# Reading an antibody interface on TsaE

A glutamate on a surface loop marks this site on TsaE, the tRNA threonylcarbamoyladenosine biosynthesis protein of Zoogloea. Around it lie prolines, leucines and charged side chains, all facing a designed antibody Fv.

Target sequence: MHLLDESATLSIGERLAKALPDRLTIHLIGDLGAGKTTLCRGLLRGLGYLGKVKSPTYTLVEPYKDSRIVVYHFDFYRFTDANEFLEAGLDEYFEGSGIRLVEWPERAQPFLPEADLEIRLQIDSGGGRTLTLLPLSPEGRKCLQNLDSS

Starting Fv: VH: QVQLVESGGGVVRPGRSLRLSCAASGFIVKARGMNWVRQAPGKGLEWVAYIRGGGSDKYYRDSVKGRFTISRDDSKNTLYLQMNSLRTEDTAVYYCARLYRSPSSWKGYTAQRTVWGLGTTVTVSS VL: DIVMTQSPLSLSVTPGEPASISCRSSQSLDIPFVEIFLDWYLQKPGHSPQLLIYLVSNRSSGVPDRFSGSGSGTEYTLKISRVEAEDVGVYYCMQEQYEPYTFGQGTKLEIK

Predicted complex (target, then binder):
Amino acid sequence: MHLLDESATLSIGERLAKALPDRLTIHLIGDLGAGKTTLCRGLLRGLGYLGKVKSPTYTLVEPYKDSRIVVYHFDFYRFTDANEFLEAGLDEYFEGSGIRLVEWPERAQPFLPEADLEIRLQIDSGGGRTLTLLPLSPEGRKCLQNLDSS
Amino acid sequence: QVQLVESGGGVVRPGRSLRLSCAASGFIVKARGMNWVRQAPGKGLEWVAYIRGGGSDKYYRDSVKGRFTISRDDSKNTLYLQMNSLRTEDTAVYYCARLYRSPSSWKGYTAQRTVWGLGTTVTVSS
Amino acid sequence: DIVMTQSPLSLSVTPGEPASISCRSSQSLDIPFVEIFLDWYLQKPGHSPQLLIYLVSNRSSGVPDRFSGSGSGTEYTLKISRVEAEDVGVYYCMQEQYEPYTFGQGTKLEIK
Repeated sequence: MHLLDESATLSIGERLAKALPDRLTIHLIGDLGAGKTTLCRGLLRGLGYLGKVKSPTYTLVEPYKDSRIVVYHFDFYRFTDANEFLEAGLDEYFEGSGIRLVEWPERAQPFLPEADLEIRLQIDSGGGRTLTLLPLSPEGRKCLQNLDSS
Repeated sequence: QVQLVESGGGVVRPGRSLRLSCAASGFIVKARGMNWVRQAPGKGLEWVAYIRGGGSDKYYRDSVKGRFTISRDDSKNTLYLQMNSLRTEDTAVYYCARLYRSPSSWKGYTAQRTVWGLGTTVTVSS
Repeated sequence: DIVMTQSPLSLSVTPGEPASISCRSSQSLDIPFVEIFLDWYLQKPGHSPQLLIYLVSNRSSGVPDRFSGSGSGTEYTLKISRVEAEDVGVYYCMQEQYEPYTFGQGTKLEIK
């Protein structure tokens, strides 16, 4: 899927929000500046959150409880050792209800739980983005089936 | 090195129970979606059950719903299949498997490999 | 449940000749924006299944390039450009697009 600009990335995030179950883990894959945080912002807007959204590069996780569904936004950009995931007790955030949005998931492997959905963003040479959706679980597949019907 | 080893198979009469175990090494079972797949003698492969990575959501084929329970013990890095009310149709070799694989086309993200165990045999007969 | 129907169910091939196995799903596996979770496995006699092709057309690590996969919708094909003696066994297609996950019946490949 080709995304022309930042507005298109926000729009896909908002559309995805309508398809979300009460529990899902999403891994966001792409280079710095690919639009991962913009997608997270669109998704949070679609869930009714109206505040600022920044990637939690220093705090590792940012909970959003003012939205229709609780969201935990992770960013592991600063990890140098994947064991930091376990040492910070972050595995506990992946139990129970809520949506997990994980930027830079590769830096927490092999300890990071498997995603229900991978969203891949690639920067195109013309300034747009290519988005690819990869459902990895029954929950992820059902979510994308709902996205198609919305 | 990634490995899956099943145990707990045997010969039982219809209506009895068995618990299969699958010991994993080289990866963390809790972090991955895991499956049981079976193969009746001289027959093809049949998916049985799935347990979600990073959670406890479970899915079953219809013919085993209510009789079989997939689970794991995170402290032992081990997957289980509790099989109750066994029937002769459940006779098979049972494999545990990690079936997930993504394309390896993205920088900095490593595709996961599919892994199958060696299988354990369950025979249900009177 | 999605029924996966393989054809042929048995195949006898002269070494060095090509082989082709088809797999038909009872409904389309296409979902917009979504990869197609259709895989091919080889089960050699006495062994557990080994992955050959994943996501329709991607070869698993260590699989020779004489194996290729293709297809979309309801029709999928595994091709072996030049069959070798070590290719004997039973080939299965499998879909993970919809629950329950289902396999084809298997295609037994033998050498003439």

Every structure here is computed, and every effect on binding is a prediction drawn from the modelled interface rather than a measurement. Antibody residues are labelled VH or VL and numbered sequentially along each chain; unlabelled residues belong to TsaE. Each candidate is made from, and compared with, the best design so far, called the template.

## 1. VL Ile31→Val

Q: VL Ile31, in CDR-L1, has no lasting contact with TsaE. How would binding shift with valine there?

A: It would probably not shift, and the template stays. Valine also makes no stable contact, so the missing methyl group presumably matters little.

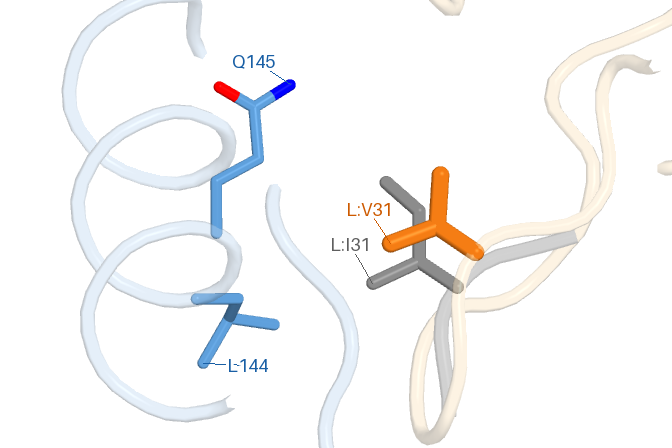
VL Ile31→Val near Leu144 and Gln145, with the old side chain gray, the new one orange and target residues blue. These views use one predicted model apiece and draw its polar contacts as dashes; the description keeps to bonds found in a majority of the models.

## 2. VH Ser56→Leu

Q: VH Ser56, in CDR-H2, grazes Arg23. Is replacing it with leucine likely to harm binding?

A: No, it is likely neutral, and is not kept. Leucine finds no consistent partner, which suggests that its hydrophobic surface goes unused.

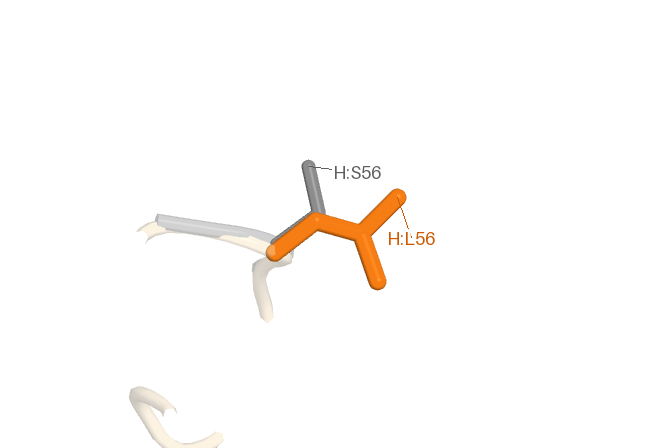
VH Ser56→Leu, with no target residue close enough to draw.

## 3. VL Phe33→Tyr

Q: VL Phe33, in CDR-L1, rests against Met1 and Leu133. Is it true that the tyrosine candidate outperforms the template?

A: No, predicted binding is on par, and phenylalanine stays. Tyrosine still meets Met1 and forms a backbone hydrogen bond with Leu133. That bond needs no hydroxyl, so the added group seems to offer little.

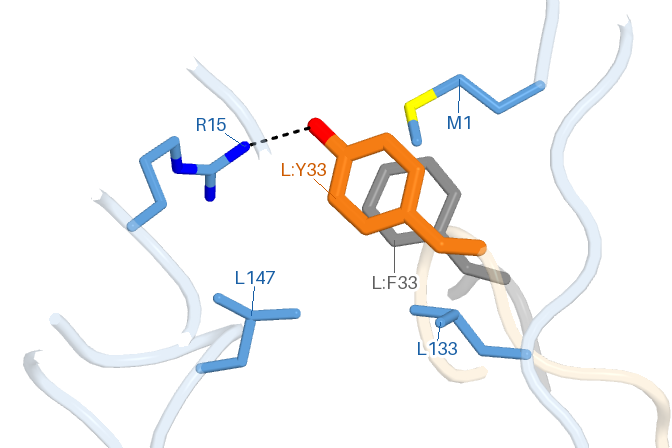
VL Phe33→Tyr with Met1, Arg15, Leu133 and Leu147.

## 4. VL Pro32→Asn, VL Phe33→Val and VL Glu99→Tyr

Q: VL Pro32 touches Asp148, and VL Phe33 touches Met1 and Leu133. In CDR-L3, VL Glu99 meets Pro138 and forms a salt bridge with Lys142. Is this triple replacement worth pursuing?

A: No, it is predicted to bind far worse and is dropped. No reliable bound arrangement emerges. Losing a rigid proline, an aromatic ring or a charge pair could each contribute.

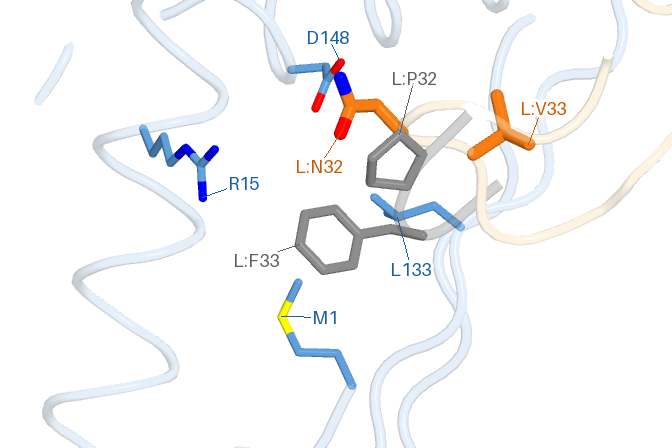
VL Phe33→Val and VL Pro32→Asn laid onto the template's pose, with Met1, Arg15, Leu133 and Asp148.

## 5. VL Val34→Ile

Q: VL Val34, in CDR-L1, sits against Pro135 and Leu144. Suppose it becomes isoleucine: what happens to binding?

A: Predicted binding decreases, so valine stays. Isoleucine reaches the same partners, and the contacts do not explain the loss. The space may simply suit a smaller side chain.

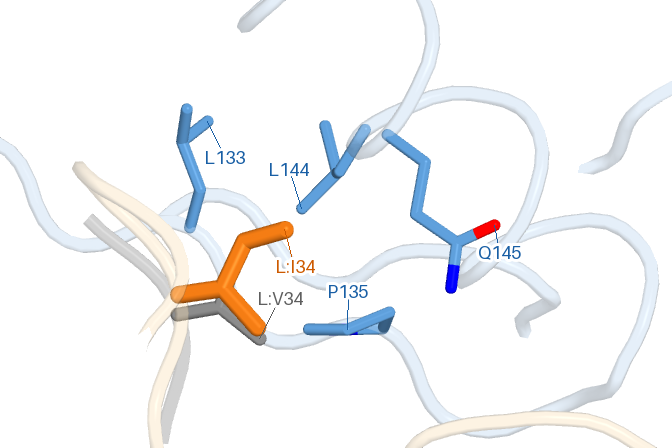
VL Val34→Ile with Leu133, Pro135, Leu144 and Gln145.

## 6. VH Gly55→Tyr, VH Gly108→Arg and VH Gln112→His

Q: VH Gly55, in CDR-H2, brushes Arg23, while VH Gly108 and VH Gln112, in CDR-H3, have no regular target partners. How would binding shift with all three replaced?

A: It would likely weaken, and none is kept. Tyrosine leans on Arg23 and hydrogen-bonds to Thr25 and Arg100; the other two remain unengaged. Elsewhere, hydrogen bonds from VH Gly54 to Arg23 and from VH Tyr100 to Glu118 disappear. Replacing flexible glycines may disturb the loops, but no single replacement can be blamed.

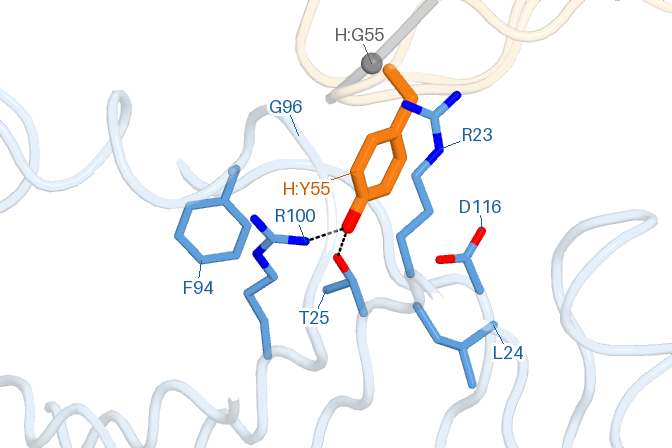
VH Gly55→Tyr with neighbours including Arg23, Thr25 and Arg100.

## 7. VH Arg52→Glu

Q: VH Arg52, in CDR-H2, forms a salt bridge with Asp116 but lies near the similarly charged Arg23. Is glutamate likely to be harmful?

A: Yes, likely very harmful, so arginine stays. The candidate cannot be placed on TsaE with confidence. Reversing the charge plausibly turns attraction to Asp116 into repulsion, outweighing any relief near Arg23.

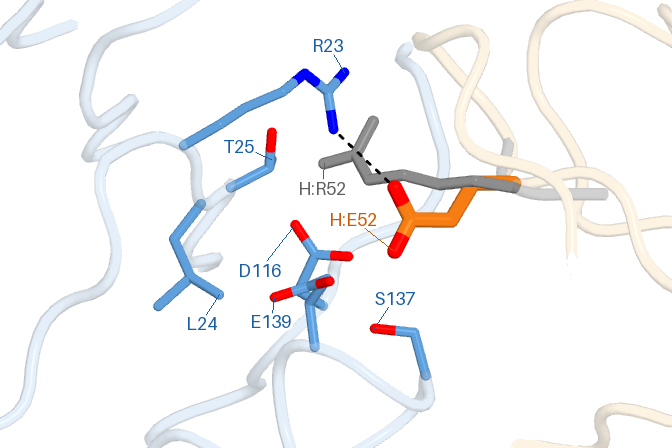
VH Arg52→Glu with neighbours including Arg23, Asp116 and Glu139.

## 8. VL Glu96→Leu

Q: VL Glu96, in CDR-L3, hydrogen-bonds to Arg141 through its backbone. Is it fair to say that the leucine candidate outperforms the template?

A: No, it is predicted to underperform and is set aside. The backbone bond survives, but VL Tyr101 loses its packing against Arg141, and VH Tyr100 loses contacts with Glu114 and Glu118. The glutamate may help indirectly, by supporting its neighbours or complementing the arginine's charge.

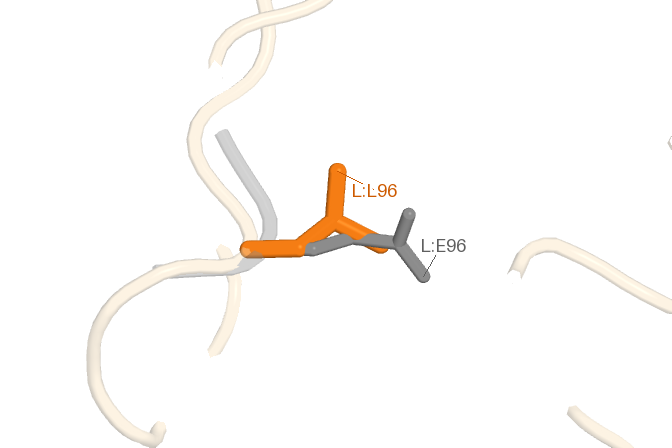
VL Glu96→Leu, with no target residue near enough to show.

## 9. VH Asp57→Lys

Q: VH Asp57, in CDR-H2, lies close to another acid, Glu139. Is a lysine candidate worth pursuing?

A: No, it is expected to bind far worse, and aspartate stays. The modelled complex is too uncertain to show contacts. In candidates 1 and 6, however, the aspartate pairs with Arg23, which lysine might repel.

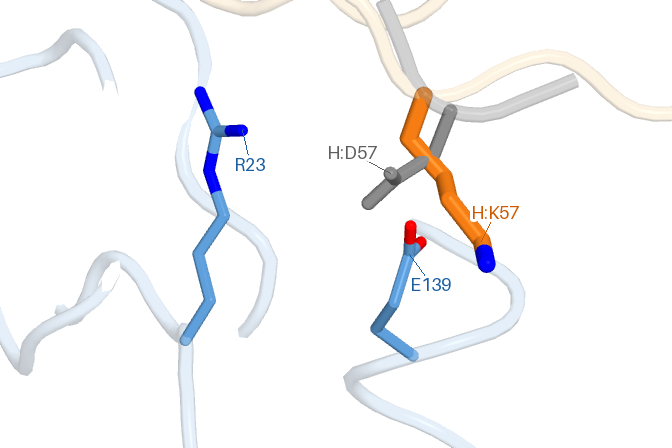
VH Asp57→Lys with Arg23 and Glu139.

## 10. VH Gly33→His

Q: VH Gly33, in CDR-H1, makes a backbone hydrogen bond to Glu114. What happens to binding if histidine is introduced?

A: Predicted binding increases greatly, and this becomes the template. Histidine keeps the backbone bond, fits against Glu114 and Ser137, and hydrogen-bonds to the backbone of Ala115. Its polar ring appears to fill room that glycine leaves empty.

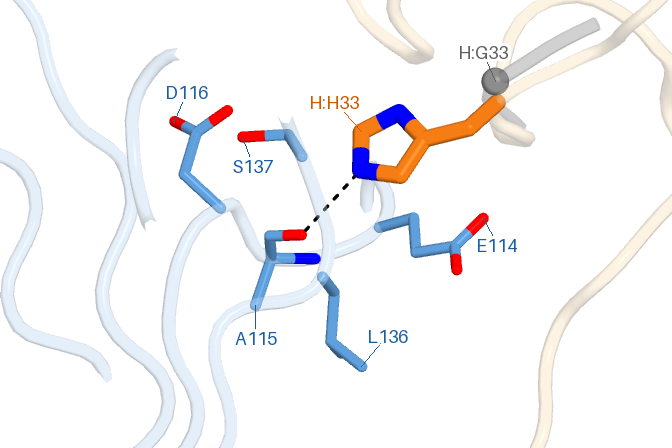
VH Gly33→His with neighbours including Glu114, Ala115 and Ser137.

## 11. VH Gly53→Tyr

Q: VH Gly53, in CDR-H2, only skims Pro113 and Glu114. How would binding shift with tyrosine there?

A: It would probably strengthen, and the replacement joins the template. Tyrosine lies against Thr25, Phe94 and Pro113, hydrogen-bonding to Thr25 and the backbone of Phe94. The ring likely covers nonpolar surface while its hydroxyl finds polar partners.

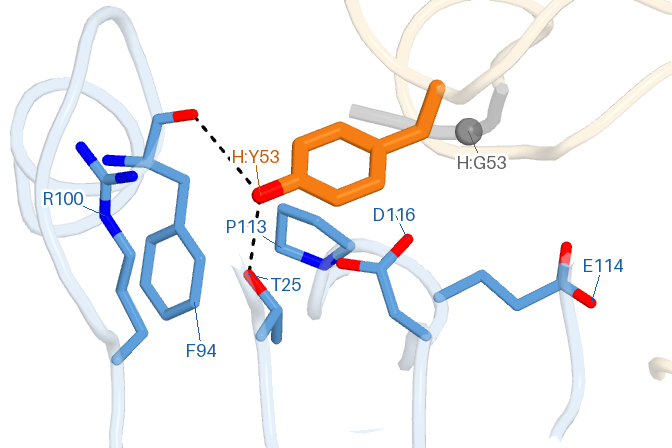
VH Gly53→Tyr with neighbours including Thr25, Phe94 and Pro113.

## 12. VH Ala31→Val, VH Thr110→Asp and VL Pro32→Glu

Q: VH Ala31, in CDR-H1, shares a backbone hydrogen bond with Glu114. VH Thr110, in CDR-H3, has no stable target contact, and VL Pro32 now only grazes Asp148. Is replacing all three likely to be harmful?

A: No, it is likely beneficial, and all three carry forward. Valine keeps the backbone bond and adds contact with Pro113. The new aspartate remains unengaged, and the new glutamate sits near the like-charged Asp148. Elsewhere, VH Ser104 gains hydrogen bonds to Glu118 and Arg120. Hydrophobic packing by valine may help, but the credit cannot be separated.

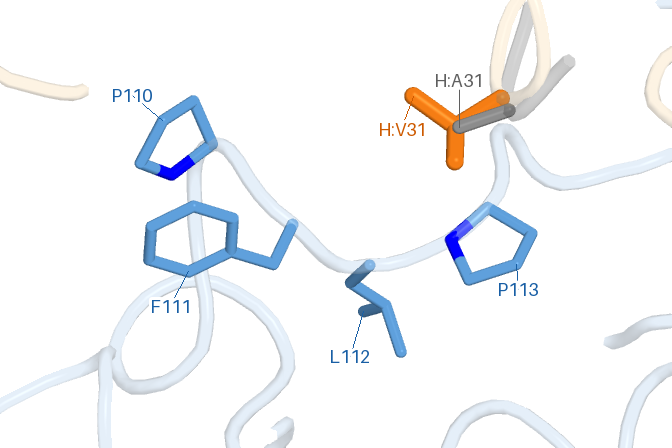
VH Ala31→Val with Pro110, Phe111, Leu112 and Pro113.

## 13. VH Ser104→Asn, VL Glu99→Phe and VL Tyr101→Trp

Q: VH Ser104, in CDR-H3, hydrogen-bonds to Glu118 and Arg120. VL Glu99 touches Pro138 and now pairs with Arg141, which VL Tyr101 holds by packing and a hydrogen bond. Is it true that this candidate outperforms the template?

A: No, predicted performance is on par, and the template stands. Asparagine only brushes Ile29, Glu118 and Arg120, while both new rings rest on Pro138. Aromatic packing, and a regained bond from VH Tyr100 to Glu118, may offset the lost polar contacts.

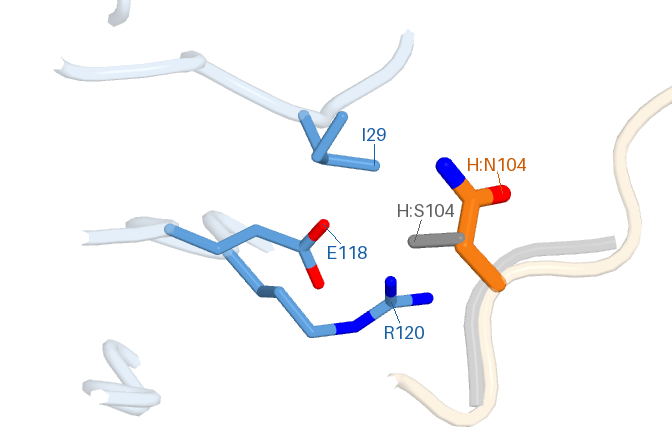
VH Ser104→Asn with Ile29, Glu118 and Arg120.

## 14. VH Ser104→Tyr

Q: VH Ser104 still bonds to Glu118 and Arg120. Is a tyrosine here worth pursuing?

A: Not for binding, which is predicted to be about the same, so serine stays. Tyrosine contacts Ile29, Arg120 and Leu134, and hydrogen-bonds to Arg120 but not Glu118. Added packing seems to balance the missing bond.

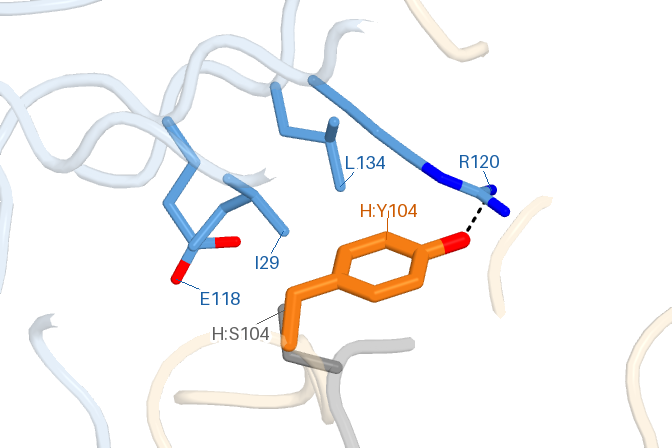
VH Ser104→Tyr with Ile29, Glu118, Arg120 and Leu134.

## 15. VH Lys30→Asn, VH His33→Leu and VL Phe37→Ile

Q: In CDR-H1, VH Lys30 just reaches Glu95, and VH His33 engages Glu114, Ala115 and Ser137. In CDR-L1, VL Phe37 covers Leu134, Pro135 and Leu136. What happens to binding if all three are replaced?

A: Predicted binding decreases sharply, and the template stays. Asparagine has no lasting contact. Leucine keeps the backbone bond to Glu114 and touches Ser137, but loses the Ala115 bond and the packing against Glu114. Isoleucine reaches only Pro135. Losing both rings is a plausible cause, though neither replacement is tested alone.

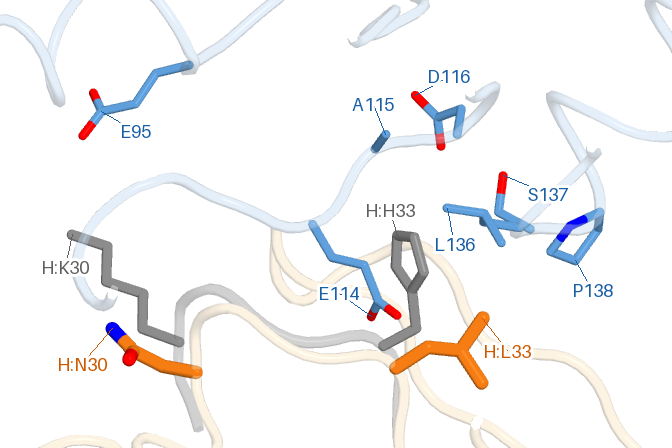
VH His33→Leu and VH Lys30→Asn with neighbours including Glu95, Glu114, Ala115 and Ser137.

## What TsaE wants from a binder

Candidate 12 is the best overall and is predicted to bind far better than the starting Fv. It carries VH Ala31→Val, VH Gly33→His, VH Gly53→Tyr, VH Thr110→Asp and VL Pro32→Glu.

Final Fv: VH: QVQLVESGGGVVRPGRSLRLSCAASGFIVKVRHMNWVRQAPGKGLEWVAYIRYGGSDKYYRDSVKGRFTISRDDSKNTLYLQMNSLRTEDTAVYYCARLYRSPSSWKGYDAQRTVWGLGTTVTVSS VL: DIVMTQSPLSLSVTPGEPASISCRSSQSLDIEFVEIFLDWYLQKPGHSPQLLIYLVSNRSSGVPDRFSGSGSGTEYTLKISRVEAEDVGVYYCMQEQYEPYTFGQGTKLEIK

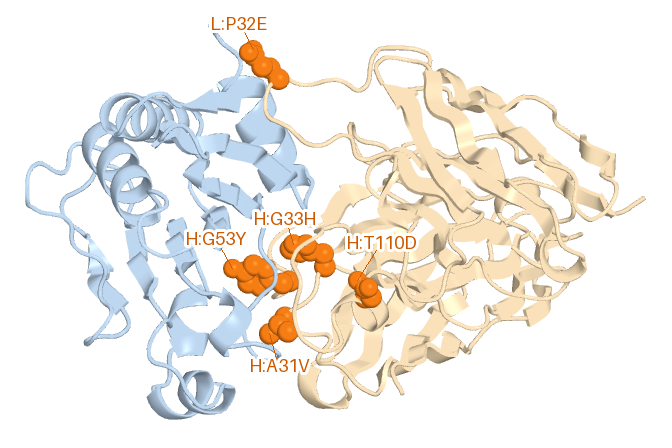
The final complex, with TsaE pale blue, the Fv pale orange and side chains that differ from the start as orange spheres.

The predictions favor rings that both pack and hydrogen-bond around the Pro113–Ala115 loop. VH His33 and VH Tyr53 have the clearest support, since each helps as a single replacement. VH Val31 fits against Pro113, although its own contribution is unresolved.

Along Leu133–Leu136, the favored design offers hydrophobic side chains: aromatic rings at VL positions 33 and 37, and valine rather than isoleucine at VL position 34. Among the charged residues, the predictions favor keeping VH Arg52 opposite Asp116, VH Asp57 near Arg23, and VL Glu96, whose backbone holds Arg141. VH position 104 accepts either serine or tyrosine.

The predictions argue against reversing either CDR-H2 charge, even where a nearby like charge invites it, and suggest caution in shrinking the contacting rings. Extra bulk that finds no partner, as at VH position 56, brings no expected gain.